# Substitutions in a minibinder against a bacterial ABC transporter ATPase component

Target, possibly a single domain of the protein: MGGYHDARGQQAQSLATKQSKVKSEADVAVTKAETVKRGSNKLSYNLQRELEGLPQRLEELEASLESLQAQVADASFFSQPHDHTQKVLADMAQAEQALEEAFERWEYLEALKNGA

Starting binder, 71 residues: SPLSPRSRRRIEYIIEIPFALIDATDDIELIENIGDFLKSRLELQENAEEFYKDFSERFRAILEEKKAAAA

Co-folded model of the target and the binder:
């Protein structure tokens, strides 16, 4: 019995939604544009989760770069085997690219969220 | 070809740290190894041609100065 005591509420809600939807579809070009703008201020669940994770991902990438740069700041690094210095060089380049992409993604998602 | 402001600042920082090591040593082999590393790093960087040219000119000048002081 339990979920459908709201049937009157659901019927009034469904009727109001259908009436509003039919009216809105008669005004749909304008209302859809405004709704899309307001919808553009809200991210999908997956995009909102991605946006919420980006600050930590940025911190992790910056910490990785800081660790790699600390190795390069030590003079003994430049006496190490070529395989090691080449790996650090490649890891730095990859982390730098990932950091730039993450900043761009963050800016994009913030703009999408805010409708700007 | 243009670098974003974030990428430009990061490349400038990457160059400055090894140049501080060069400034702090008279070991020519170490200076040459640092130079080779930075050259390789800049060759991997997209849109960094101006940094590569500036680095090459600065590094050659510093290496010559260090060699003369060691002589």
């Amino acid at each position: 019995m339990g979920g459908y005591h709201d049937a009157r509420g659901q019927q009034a809600q469904s009727l109001a939604t259908k009436q509003s939807k039919v009216k809105s579809e008669a005004d749909v070009a304008v209302t859809k544009a405004e709704t899309v703008k307001r919808g553009s201020n809200k991210l999908s669940y997956n995009l909102q989760r991605e946006l919420e994770g980006l600050p930590q991902r940025l911190e992790e990438l910056e910490a990785s770069l800081e660790s790699l740069q600390a190795q390069v700041a030590d003079a003994s690094f430049f006496s190490q085997p070529h395989d090691h210095t080449q790996k650090v060089l490649a890891d730095m380049a990859q982390a730098e690219q990932a950091l730039e992409e993450a900043f761009e993604r963050w800016e994009y998602l913030e703009a999408l969220k805010n409708g700007a | 070809s243009p670098l974003s402001p974030r990428s430009r600042r990061r490349i400038e920082y990457i160059i400055e740290i090894p140049f501080a090591l060069i400034d702090a040593t008279d070991d020519i082999e170490l200076i040459e190894n640092i130079g080779d590393f930075l050259k390789s790093r800049l060759e991997l960087q997209e849109n960094a041609e101006e940094f590569y040219k500036d680095f090459s000119e600065r590094f050659r000048a510093i290496l010559e100065e260090k060699k003369a002081a060691a002589a």

The site was a helical surface on the target. Binder helix 1 lay along target L65, Q69, A73 and M92, with its N-terminal end beside the acidic E96, E100 and E107. Binder helix 2 covered target V72, F77, F78 and L89. All structures and binding effects described here were computed, and none was measured.

Each variant was made from the running best, initially the starting binder, and compared with it. Substitutions always refer to the binder.

## I17L and L44I

Binder I17 packed against target A73, and binder L44 against target L89. Exchanging both for their isomers was predicted to be strongly deleterious. No reliable binding pose emerged. Side-chain branching may matter here, but the substitutions were not tested separately.

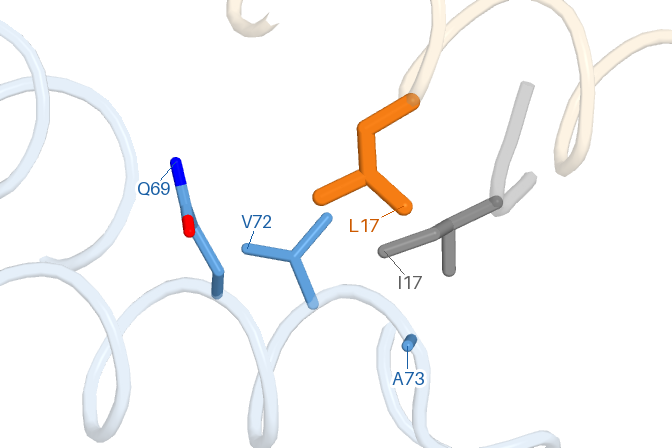
I17L near target Q69, V72 and A73, with the old side chain gray, the new one orange and target residues blue. Throughout, dashed lines are the polar contacts of just the one model drawn; only those that persist from model to model count as bonds in the text.

## F37E

Binder F37 sat among target V72, F77, F78 and L89. With glutamate there, predicted affinity decreased sharply, and the complex could not be modelled confidently. A charged carboxylate is probably a poor replacement for an aromatic ring in such nonpolar surroundings.

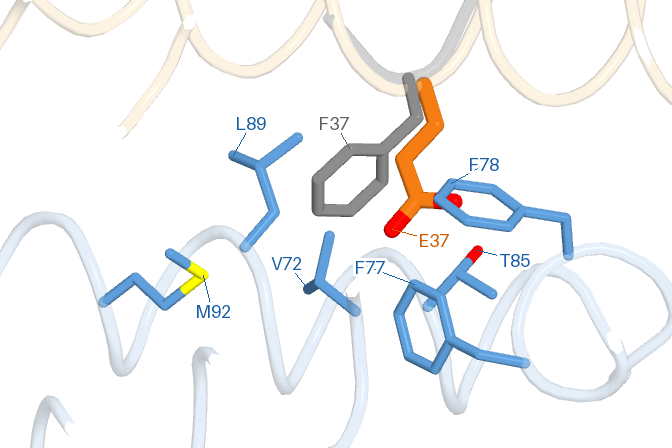
F37E laid onto the earlier pose, near target V72, F77, F78 and L89.

## E46P

Binder E46, in a loop, made no persistent contact with the target. The proline variant ranked far lower and had no dependable pose. Contacts do not explain this, although proline may have restricted the backbone unfavorably.

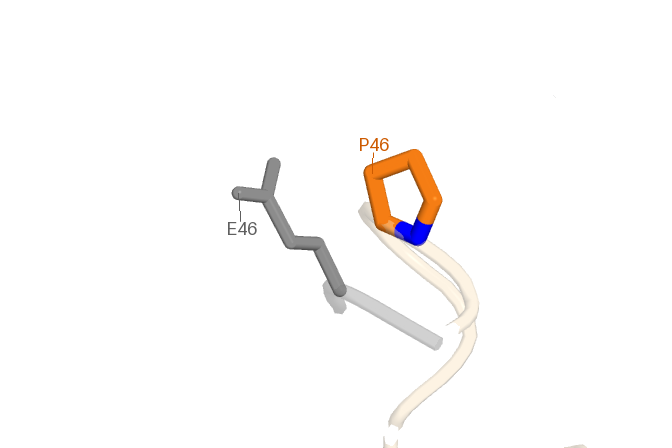
E46P, with no target residue close enough to be drawn.

## N33I and F37H

Binder N33 hydrogen-bonded to the backbone of target F78, beside the cluster around binder F37. The pair was predicted to impair binding severely, leaving the pose uncertain. Isoleucine cannot make that side-chain hydrogen bond, and histidine is more polar than phenylalanine, so either could be responsible.

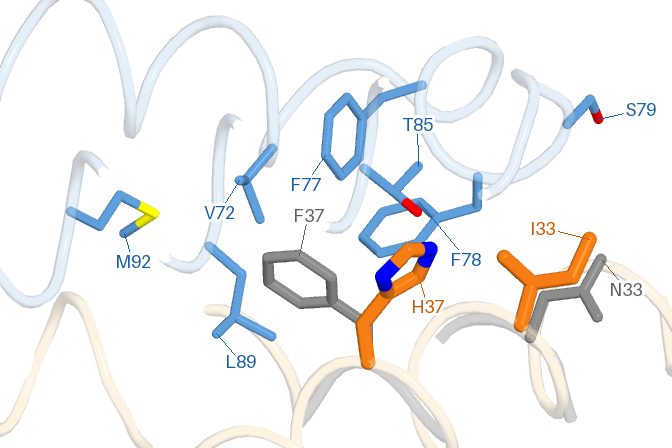
N33I and F37H laid onto the earlier pose, near target V72, F77, F78 and L89.

## R10L and S40I

Binder R10 lay against target L65, E96 and L99, while binder S40 only grazed target L89. This variant was predicted to bind much more weakly, with no reliable placement. Losing a positive charge near target glutamates is one plausible cause, though the bulkier residue at 40 could also have contributed.

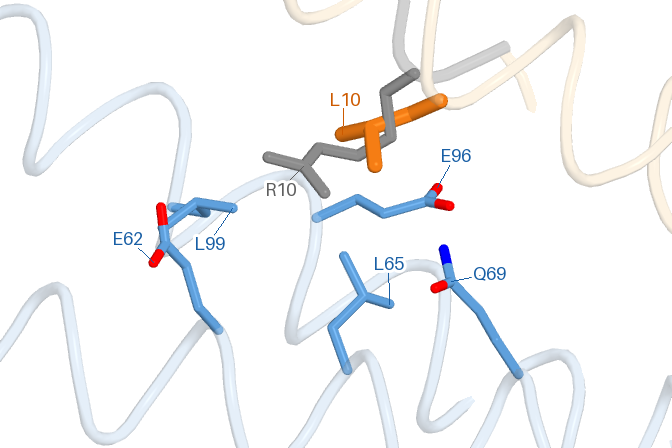
R10L near target E62, L65, E96 and L99.

## R41N

Binder R41 packed against target L89 and formed a salt bridge with target E96. Asparagine was predicted to be strongly deleterious. No confident complex resulted, perhaps because a short amide supplies neither the charge nor much nonpolar surface.

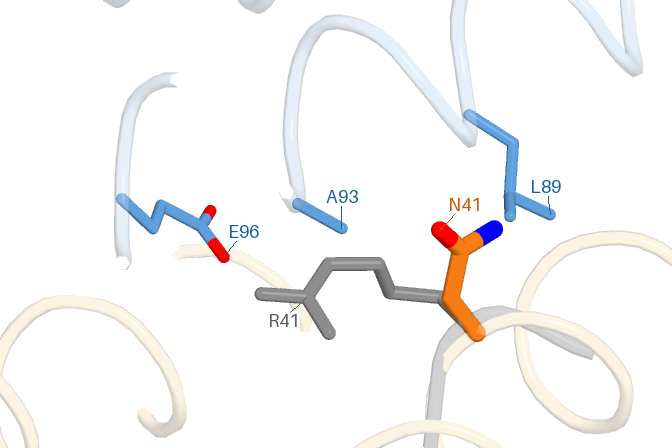
R41N laid onto the earlier pose, near target L89, A93 and E96.

## R41Q

Glutamine, a longer amide, replaced the same arginine against target L89 and E96. The variant ranked far lower, again without a trustworthy pose. Extra reach apparently did not make a neutral polar group suitable here.

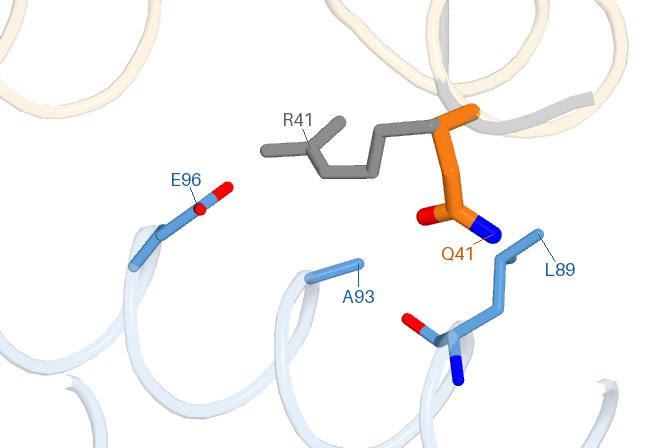
R41Q laid onto the earlier pose, near target L89, A93 and E96.

## R41F

Phenylalanine was next to replace binder R41 and its contacts with target L89 and E96. Predicted affinity increased greatly, and this variant became the running best.

The ring packed against target L89, M92 and A93. Meanwhile, binder S7 gained a hydrogen bond to target E96, and binder R10 gained salt bridges to target E96 and E100. The original salt bridge was thus dispensable, probably because the ring covered a hydrophobic patch that the amides could not, while helix 1 satisfied the nearby charge.

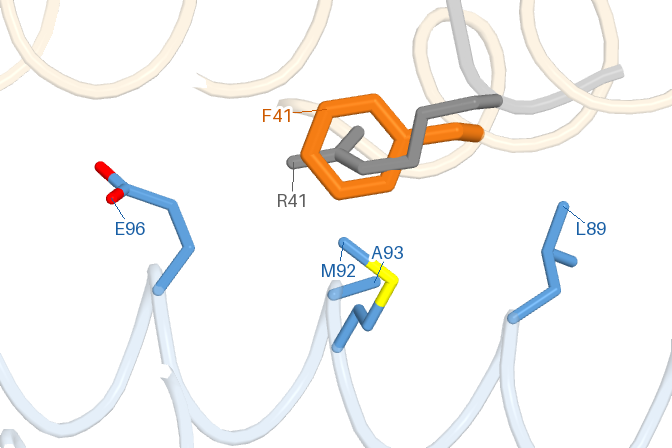
R41F near target L89, M92, A93 and E96.

## F37E and S40G

In the new running best, binder F37 touched target V72, F77, F78, L89 and M92, and binder S40 rested on target L89. Replacing both was predicted to impair binding greatly.

The pose shifted. Binder E37 touched target F78 and T85 and hydrogen-bonded to target H82 and Q86, while binder G40 just brushed Q86. The new polar contacts apparently could not repay the lost packing, and glycine may also have destabilized the helix.

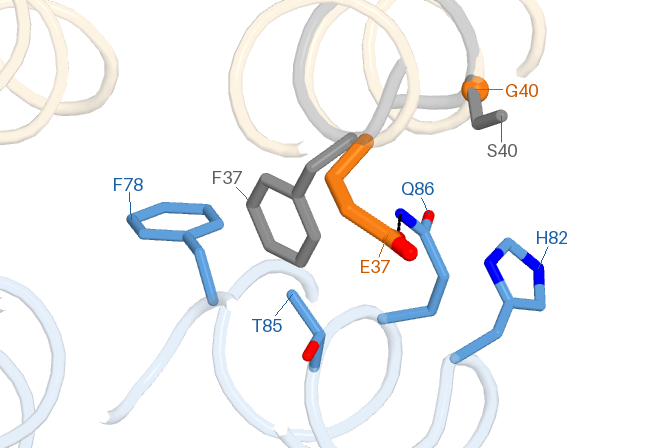
F37E and S40G near target F78, H82, T85 and Q86, with the old binder laid onto the new pose.

## S7A and N47G

Binder S7 hydrogen-bonded to target E96, whereas binder N47, in a loop, had no steady partner on the target. The pair was predicted to be beneficial and joined R41F in the running best.

Binder A7 packed against target E100, and binder G47 remained off the interface. Binder I14 gained contact with target Q69, while binder L44 lost target L89. Alanine favors helices and glycine accommodates turns, so either substitution might account for the gain.

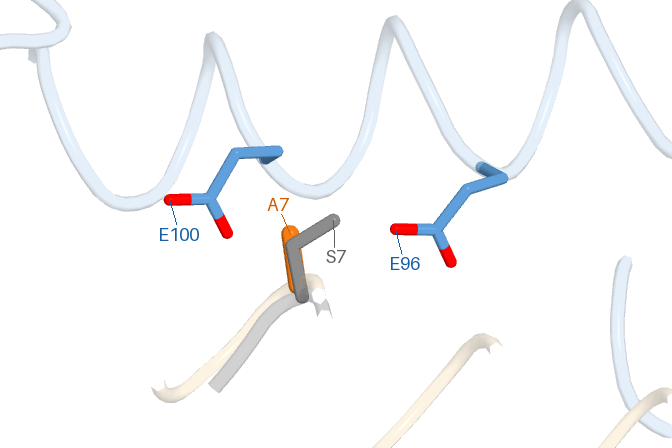
S7A near target E96 and E100, with the old binder laid onto the new pose.

## P5T and I34M

Binder P5 had no lasting target contact, and binder I34 packed against target F78. The variant ranked far lower.

Binder T5 stayed clear of the target and binder M34 still touched F78, but the pose moved, breaking the salt bridge from binder R6 to target E107. The contacts at the substituted positions offer no clear explanation.

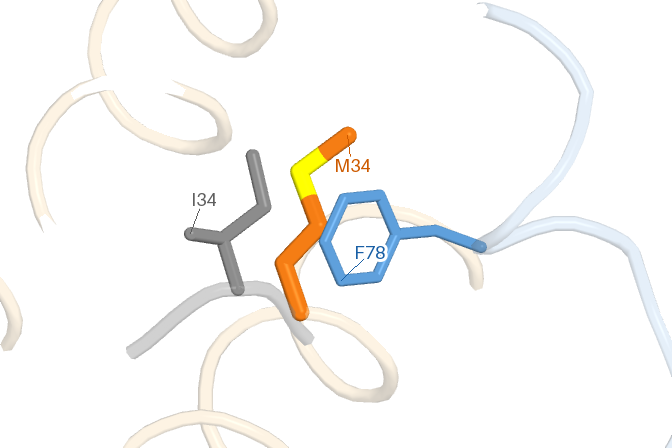
I34M beside target F78.

## I14D

Binder I14 packed against target L65 and Q69. Aspartate was predicted to be roughly neutral and was not carried forward.

Binder D14 hydrogen-bonded to target Q69 and touched target M92, but lay near the like charge of target E96. The hydrogen bond may have offset that repulsion and the loss of nonpolar surface.

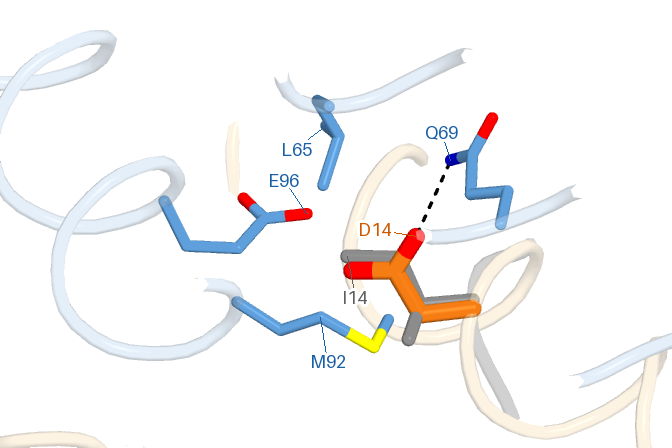
I14D near target L65, Q69, M92 and E96.

## F37E with F41, A7 and G47 in place

Glutamate alone now replaced binder F37 in its cluster of target V72, F77, F78, L89 and M92. Predicted affinity decreased.

Binder E37 again hydrogen-bonded to target H82 and Q86 in a shifted pose, and binder R6 lost target F103 and E107. With S40 unchanged, this showed that losing the ring was enough to displace the modelled binder.

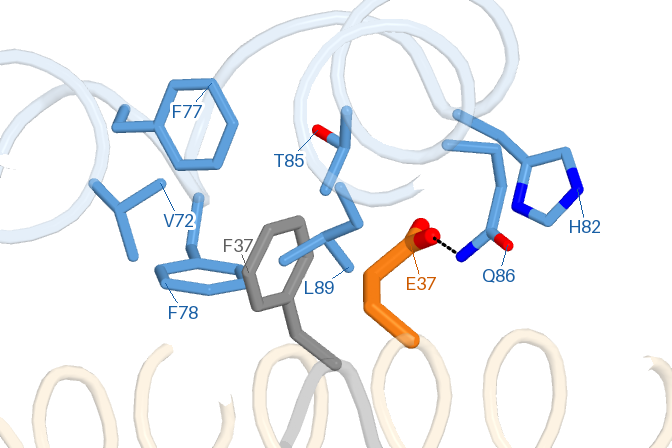
F37E near target V72, F77, F78, H82, Q86 and L89.

## F41H

Binder F41 covered target L89, M92 and A93. The histidine variant was predicted to bind much more weakly.

Of those partners, binder H41 kept only L89. A smaller, more polar ring probably covers the patch poorly, suggesting that phenylalanine contributed size and hydrophobicity beyond aromaticity alone.

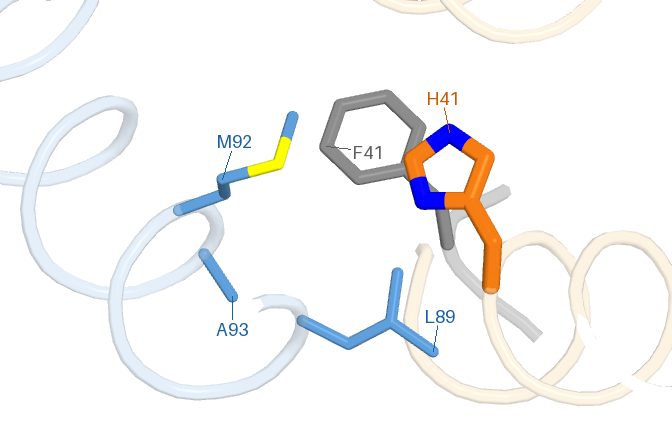
F41H near target L89, M92 and A93.

## D36N and F37E

Binder D36 made no regular target contact, while its neighbor F37 occupied the nonpolar cluster around target F78. Together the substitutions were predicted to be strongly deleterious.

The binder adopted a different pose, with its E37 hydrogen-bonded to target H82 and Q86 and its N36 still making no steady contact. Removing the adjacent negative charge did not rescue the glutamate.

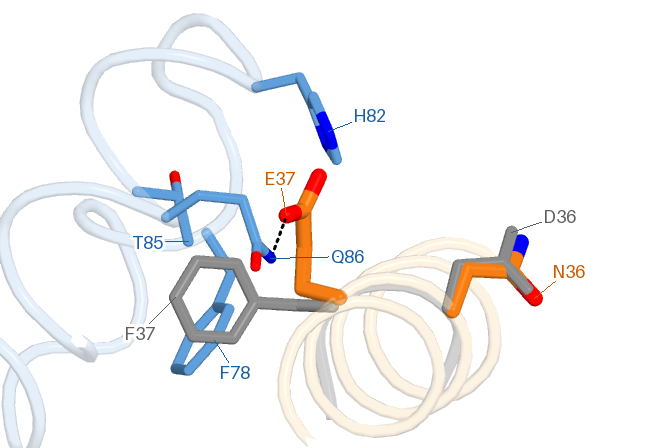
D36N and F37E near target F78, H82, T85 and Q86, with the old binder laid onto the new pose.

## R10F

Binder R10 packed against target L65, E96 and L99 and formed a salt bridge with E96. Phenylalanine was predicted to impair binding severely.

The ring touched target L65, M92 and E96 but could not pair with the charge, and binder R6 lost its salt bridges to target E100 and E107. Consistent with the R10L variant, this acidic region seems to need a cation as well as packing.

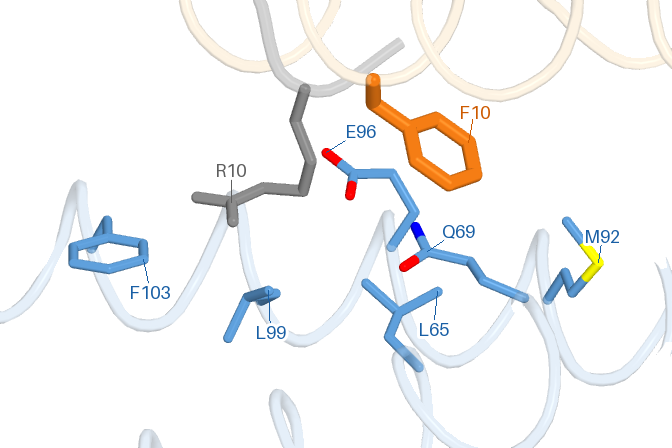
R10F near target L65, M92, E96 and L99.

## I14D and E29Q

Binder I14 contacted target L65 and Q69, while binder E29 had no stable target contact. Predicted affinity was essentially unchanged, and the running best was retained.

Binder D14 again hydrogen-bonded to target Q69 and touched target M92, close to the negative charge of E96. Binder Q29 stayed off the interface and apparently added little.

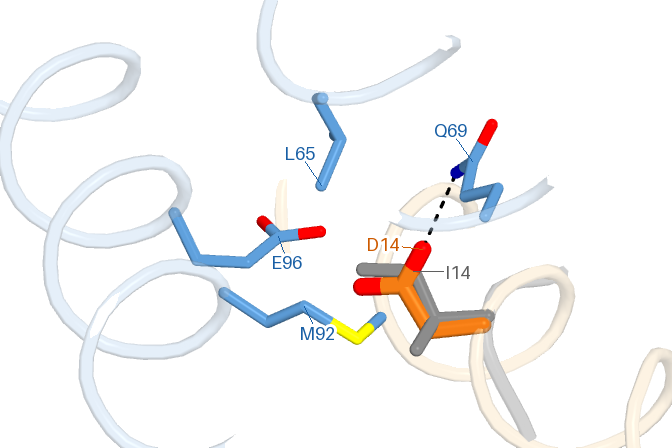
I14D near target L65, Q69, M92 and E96, with the old binder laid onto the new pose.

## The resulting design

The best design carried S7A, R41F and N47G. It ranked far higher than the starting binder, and its interface was predicted with confidence.

Final binder: SPLSPRARRRIEYIIEIPFALIDATDDIELIENIGDFLKSFLELQEGAEEFYKDFSERFRAILEEKKAAAA

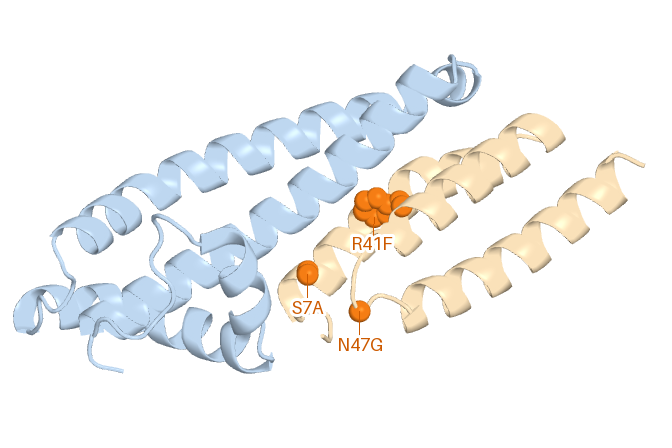
The final complex, with the target pale blue, the binder pale orange and side chains that differ from the start as orange spheres.

## What this target wants from a binder

The predictions favor large hydrophobic rings on binder helix 2: F37 against target V72, F77, F78, L89 and M92, and F41 against target L89, M92 and A93. Binder P18, L21, L30 and I34 add nonpolar packing around target F78.

On binder helix 1, they favor positive charge facing the target's glutamates, with binder R10 paired to target E96 and binder R6 to target E100 and E107. Alanine at binder position 7 and glycine at 47 were favored as a pair, while position 14 accepted either isoleucine or aspartate.

The predictions argue against glutamate at binder position 37, amides or histidine at 41, a hydrophobic replacement for R10, and proline at 46. Even conservative changes deserve caution, since the pair I17L and L44I was predicted to be very costly.